The starting design is a 63-residue minibinder that rests its second and third helices against its target, a four helix bundle protein from Bacteria candidate phyla.

Target: MQNRQIKNLQMSRHPIHLRSYKFTLSVVELAKSIRVDTINRSLVSQMIRSGTSVSANLQEADAGISRKDFINKITISLKEARETIYWLTLLKDSNYIALDRWQAIVSEGDEIARILAQIKINSQRQAVK

Starting binder: RDAELLREFYRRALEIDDPDDLFDFMSRFLRENGLSDEAWVAVYRAVGELVTGDREAFRRRLR

Predicted starting complex, target first:
Amino acid sequence: MQNRQIKNLQMSRHPIHLRSYKFTLSVVELAKSIRVDTINRSLVSQMIRSGTSVSANLQEADAGISRKDFINKITISLKEARETIYWLTLLKDSNYIALDRWQAIVSEGDEIARILAQIKINSQRQAVK
Amino acid sequence: RDAELLREFYRRALEIDDPDDLFDFMSRFLRENGLSDEAWVAVYRAVGELVTGDREAFRRRLR
Repeated sequence: MQNRQIKNLQMSRHPIHLRSYKFTLSVVELAKSIRVDTINRSLVSQMIRSGTSVSANLQEADAGISRKDFINKITISLKEARETIYWLTLLKDSNYIALDRWQAIVSEGDEIARILAQIKINSQRQAVK
Repeated sequence: RDAELLREFYRRALEIDDPDDLFDFMSRFLRENGLSDEAWVAVYRAVGELVTGDREAFRRRLR
């Protein structure tokens, strides 16, 4: 095992950390702008959970004790980003989010997902298996 | 194995009427099972349909 600790301690300083955190703030800001009603309450809550989990899992990847743990946390962060985009789209299609606001957030979410996918691929290529 | 897990998810999800409980179940199911990306997408799309759409139409499509 050449590198049991794929210590990407520099992940906390990687541009993706700042972008994912800003994305999380954008999701929270958008949630604050939605007039919550009995129909959308659970959807808005779930959007917040999945959106904040993107950054949270990315931070957990830095704390990982192995390459396998790092890849797992990156994978979860990626899946949460895609899930957040779905909830955003559902809320937009249900007329709770304006089209231009939806486009702006989803555009950033898609880019974050692409970056996370590349990080996952790169980490898998370095795995000794 | 994903197909078996998805069938179990759909069956149990249809028995949950409260949206908060359904989202809680979905979150636990996704966390506790090592689903492929495709299966994970299928799970949350199904939940979205159940929360916003016609539950009976969803049930009929599973047959």

On binder helix 2, Phe23 sits among the target's Ser42, Leu43, Gln46 and Trp87. On helix 3, Tyr44 lies against the target's Glu83, Tyr86 and Trp87, while Asp37 pairs with target Lys79 and Arg82. Nothing here was measured: structures and outcomes alike are computed predictions. Each step mutates the incumbent, the best design so far.

## Step 1: F25L/V47P

The binder's Phe25 has no lasting target contact, and its Val47 grazes target Trp87. Predicted affinity is severely compromised. No reliable pose emerges, possibly because proline disrupts helix 3.

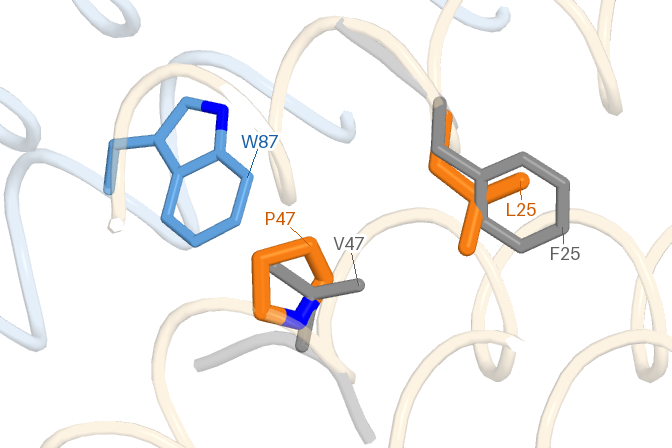
F25L/V47P overlaid on the earlier pose near target Trp87, with old side chains gray, new ones orange and target residues blue. These views use one predicted model apiece and draw its polar contacts as dashes; the text goes by what most predictions agree on, which may be fewer bonds.

## Step 2: M26A/W40Y

Met26 leans on the target's Gln46 and Trp87, and binder Trp40 on target Lys79. We'd expect this variant to bind far more weakly than the incumbent. Its placement is uncertain; both side chains shrink, which may cost packing.

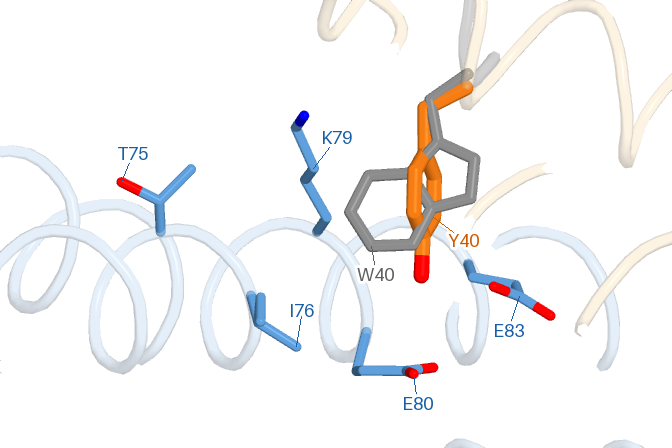
W40Y overlaid on the earlier pose near target Lys79 and Glu83.

## Step 3: R45A/E49N

On helix 3, Arg45 rests against target Tyr86, which Glu49 only brushes. The variant is predicted to lose affinity. Without a dependable pose, lost contact with Tyr86 is only a guess at the cause.

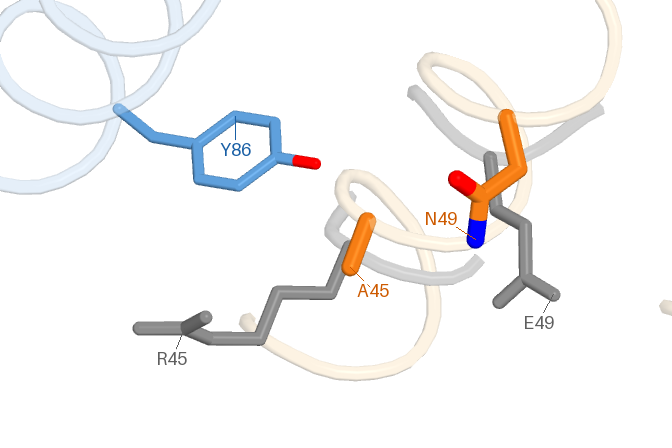
R45A/E49N beside target Tyr86.

## Step 4: L30I/W40E

Leu30 skims target Glu83 from helix 2, while binder Trp40 lies against target Lys79. With both mutations installed, the design is modelled as a superior binder and becomes the incumbent.

Ile30 makes no lasting contact, but Glu40 keeps the packing on Lys79 and adds a salt bridge. The binder's Leu35 and Asp37 give up their polar links to that lysine, and its Arg45 eases off target Tyr86. The new charge pair plausibly outweighs these losses, though neither mutation is tested alone.

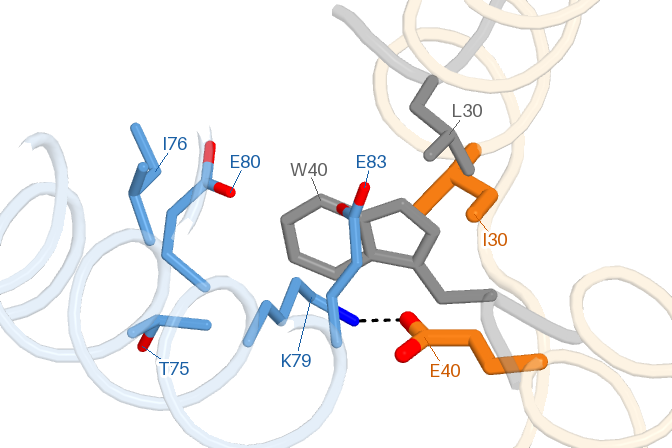
L30I/W40E with target Lys79, Glu80 and Glu83.

## Step 5: D20E/Y44Q

Asp20 forms a salt bridge with target Arg41 and a hydrogen bond to target Ser42; binder Tyr44 covers the target's Glu83, Tyr86 and Trp87. The prediction classes this pair as strongly affinity-reducing. No clear pose results, and glutamine may be a poor substitute for a ring among aromatic neighbours.

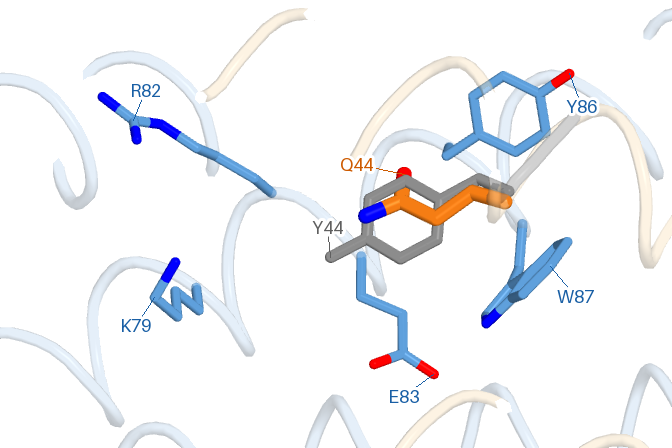
Y44Q overlaid on the earlier pose near target Glu83, Tyr86 and Trp87.

## Step 6: F23V/E40I

Phe23 nestles by the target's Leu43 and Trp87, and binder Glu40 pairs with target Lys79. Carrying F23V/E40I, the binder is greatly impaired in computed binding. It cannot be placed reliably. Valine probably lacks the ring's reach, and isoleucine cannot form a salt bridge.

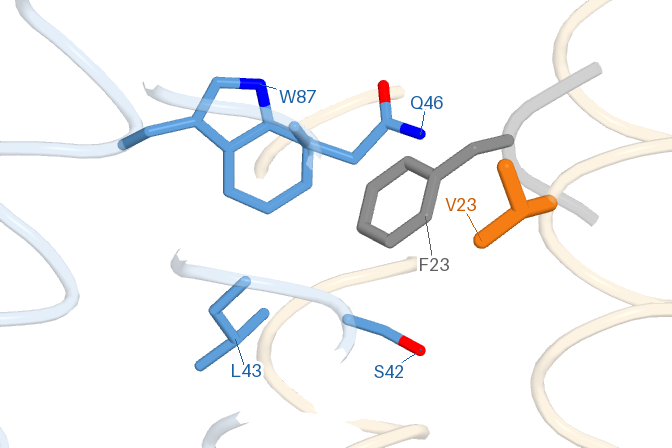
F23V with target Ser42, Leu43, Gln46 and Trp87.

## Step 7: F23W/Y44M

The binder's Phe23 and Tyr44 meet target Trp87 from different helices. Modelled affinity is badly compromised. The pose is unresolved; tryptophan might crowd position 23, and methionine offers no flat face at 44.

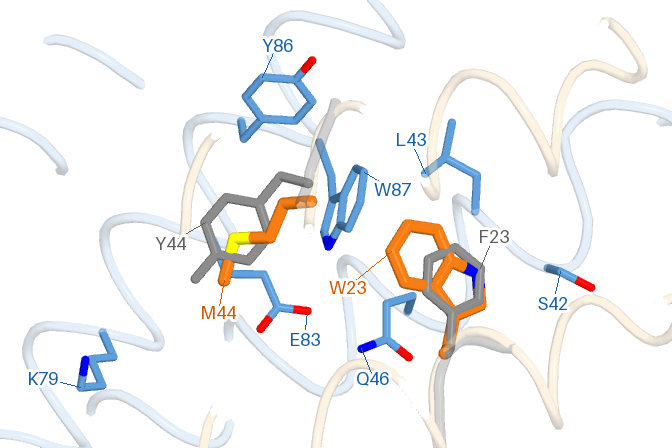
F23W/Y44M overlaid on the earlier pose near target Leu43, Tyr86 and Trp87.

## Step 8: G48S/V51E

On helix 3, Gly48 just reaches the target's Trp87 and Leu90, while binder Val51 now has no stable contact. We'd expect much weaker binding than the incumbent's.

The binder adopts a different pose, with Ser48 against the target's Ser45, Ile48 and Arg49. Its Glu51 touches target Ser45 and forms a salt bridge with target Arg41. The original, largely hydrophobic surface may not accommodate the added bulk or charge, and new contacts need not mean a better fit.

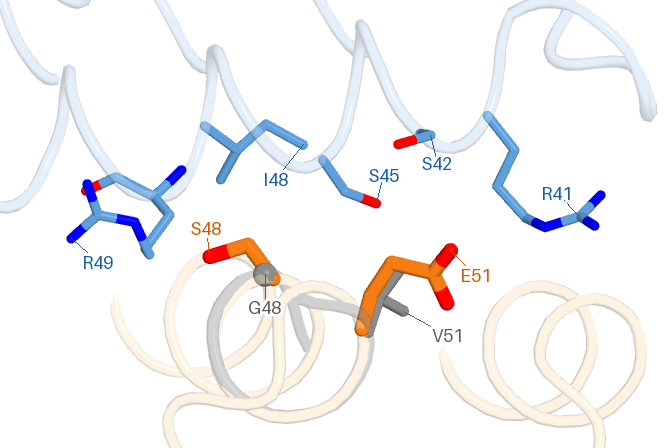
G48S/V51E near target Arg41, Ser45, Ile48 and Arg49, with the old binder overlaid on the new pose.

## Step 9: S27L/Y44K

Ser27 lightly touches the target's Gln46 and Arg49, and binder Tyr44 sits on target Glu83, Tyr86 and Trp87. The variant loses a great deal of predicted affinity. There is no trustworthy pose. Lysine could in principle pair with Glu83, but ring packing may matter more.

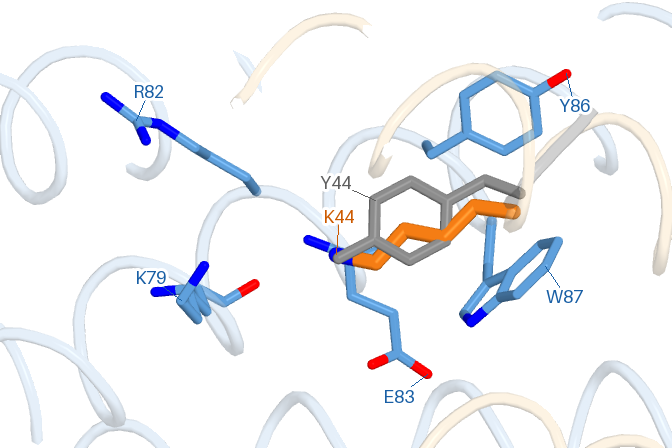
Y44K overlaid on the earlier pose near target Glu83, Tyr86 and Trp87.

## Step 10: P19Y/E40Q

Pro19, on helix 2, rests on target Ser42, while binder Glu40 bridges to target Lys79. With these mutations installed, the design is expected to be a far inferior binder. Its position is unclear. The neutralised charge or the bulky tyrosine could be responsible.

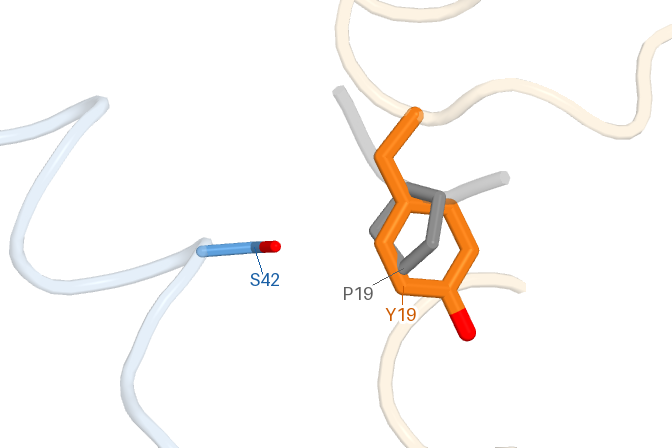
P19Y beside target Ser42.

## Step 11: D20S/Y44I

Asp20 holds the target's Arg41 and Ser42, and binder Tyr44 lies against target Tyr86 and Trp87. The computed classification is sharply affinity-reducing. No firm pose appears, perhaps because a charge and an aromatic ring disappear together.

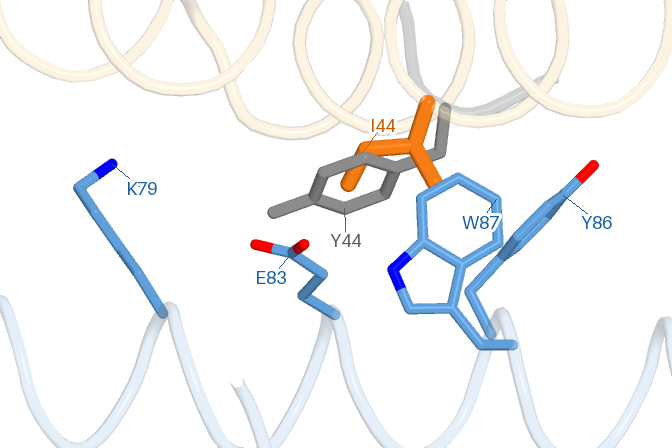
Y44I overlaid on the earlier pose near target Glu83, Tyr86 and Trp87.

## Step 12: P19S/T52I

Pro19 contacts target Ser42, and Thr52, on helix 3, only grazes target Leu90. Carrying P19S/T52I, the binder is improved in predicted binding and takes over as incumbent.

Ser19 hardly reaches Ser42, whereas Ile52 settles against the target's Leu43 and Leu90. Replacing a hydroxyl with hydrocarbon beside two leucines seems the likelier benefit, although Ser19 may contribute.

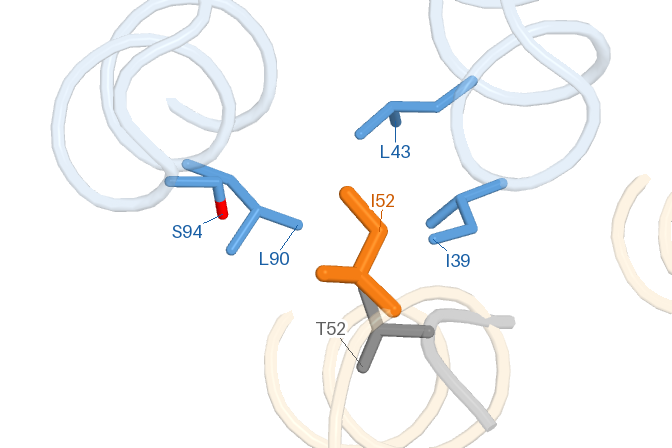
T52I with target Ile39, Leu43, Leu90 and Ser94.

## Step 13: S27H/Y44W

Ser27 brushes target Gln46, and binder Tyr44 spans the target's Glu83, Tyr86 and Trp87. Modelled affinity is improved, and both mutations carry forward.

His27 hydrogen-bonds to Gln46, while Trp44 keeps tyrosine's partners and adds target Arg82. Binder Ile52 now reaches target Ser94, and binder Val47 loses its packing on Trp87. The broader ring, the hydrogen bond or both may explain the gain.

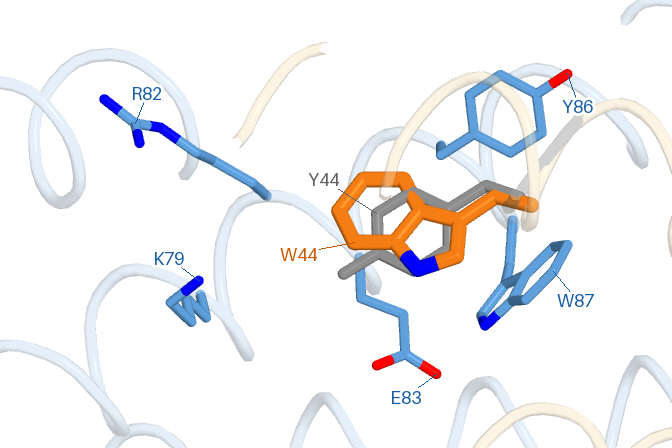
Y44W with target Arg82, Glu83, Tyr86 and Trp87.

## Step 14: F23M/R45Y

Phe23 touches the target's Ser42, Leu43, Gln46 and Trp87; binder Arg45 now only skims target Tyr86. We'd expect binding to be far weaker than the incumbent's.

Met23 keeps the same neighbours, Tyr45 lies on Tyr86, and binder Val51 gains Leu43. However, binder Asp20 loses its hydrogen bond to Ser42, and binder Trp44 parts from Trp87. Methionine may seat the helices less well, though the contacts hardly explain so large a drop.

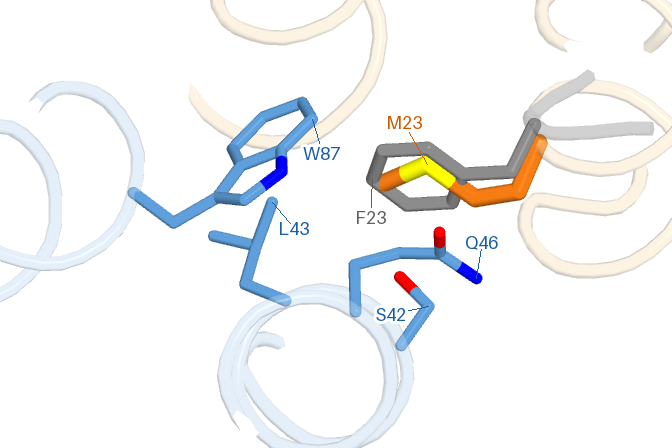
F23M with target Ser42, Leu43, Gln46 and Trp87.

## Step 15: F23M/E40K

Phe23 fills its site beside target Trp87, and binder Glu40 complements target Lys79. The variant is predicted to lose affinity heavily. It has no reliable pose. Lys40 may repel Lys79, but Met23 is also suspect.

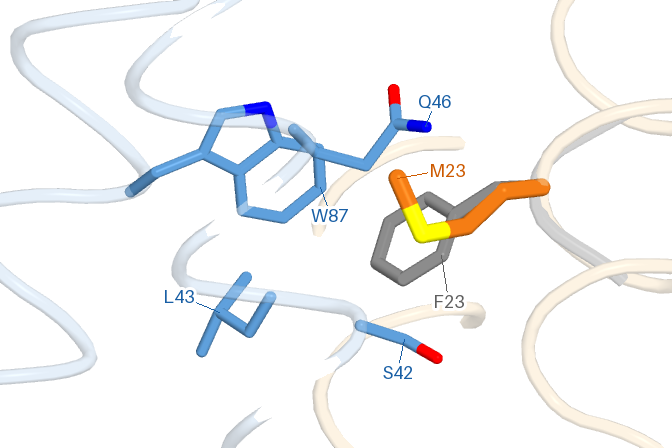
F23M overlaid on the earlier pose near target Leu43, Gln46 and Trp87.

## Step 16: F23Y/E40L

The same binder residues change: Phe23 by target Trp87 and Glu40 at target Lys79. With this pair installed, the design is computed to be a much inferior binder.

Tyr23 retains phenylalanine's neighbours, and Leu40 touches Lys79 without a salt bridge. Binder Asp20 loses its hydrogen bond to target Ser42, while binder Ile52 trades target Ser94 for Ile39. The missing charge or the added hydroxyl could be to blame.

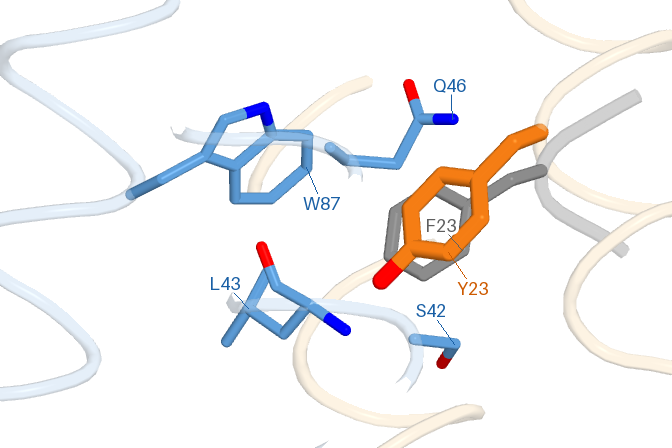
F23Y with target Ser42, Leu43, Gln46 and Trp87.

## What this target wants

The best design comes from step 13. It carries P19S/S27H/L30I/W40E/Y44W/T52I, has a confidently modelled interface, and is predicted to bind far better than the start.

Final binder: RDAELLREFYRRALEIDDSDDLFDFMHRFIRENGLSDEAEVAVWRAVGELVIGDREAFRRRLR

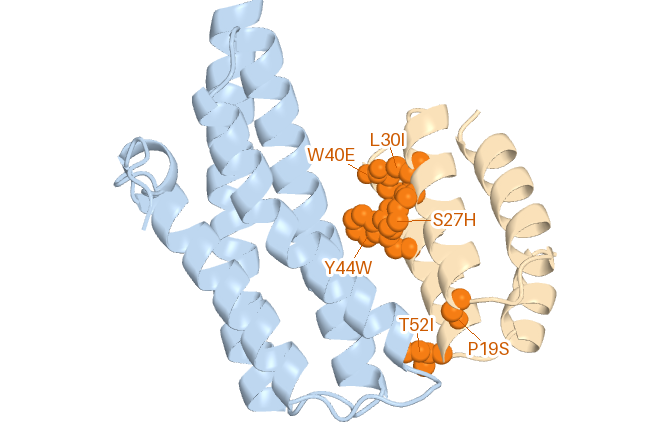
The final complex, with the target pale blue, the binder pale orange and side chains that differ from the start as orange spheres.

The predictions favor a hydrophobic centre around target Trp87, built from the binder's Phe23, Met26 and a large aromatic at 44, tryptophan in the best design. Binder Ile52 extends that packing to the target's Leu43 and Leu90. Around this centre, they favor acidic residues at binder positions 37 and 40, facing target Arg82 and Lys79, and hydrogen bonds from binder Asp20 and His27 to target Ser42 and Gln46.

They disfavor replacing Phe23, even with another aromatic, removing the ring at 44, or swapping Glu40 for an aliphatic, amide or basic residue. Proline within helix 3 and polar substitutions at 48 and 51 also look risky. Because every step pairs two mutations, each single-position preference remains an inference.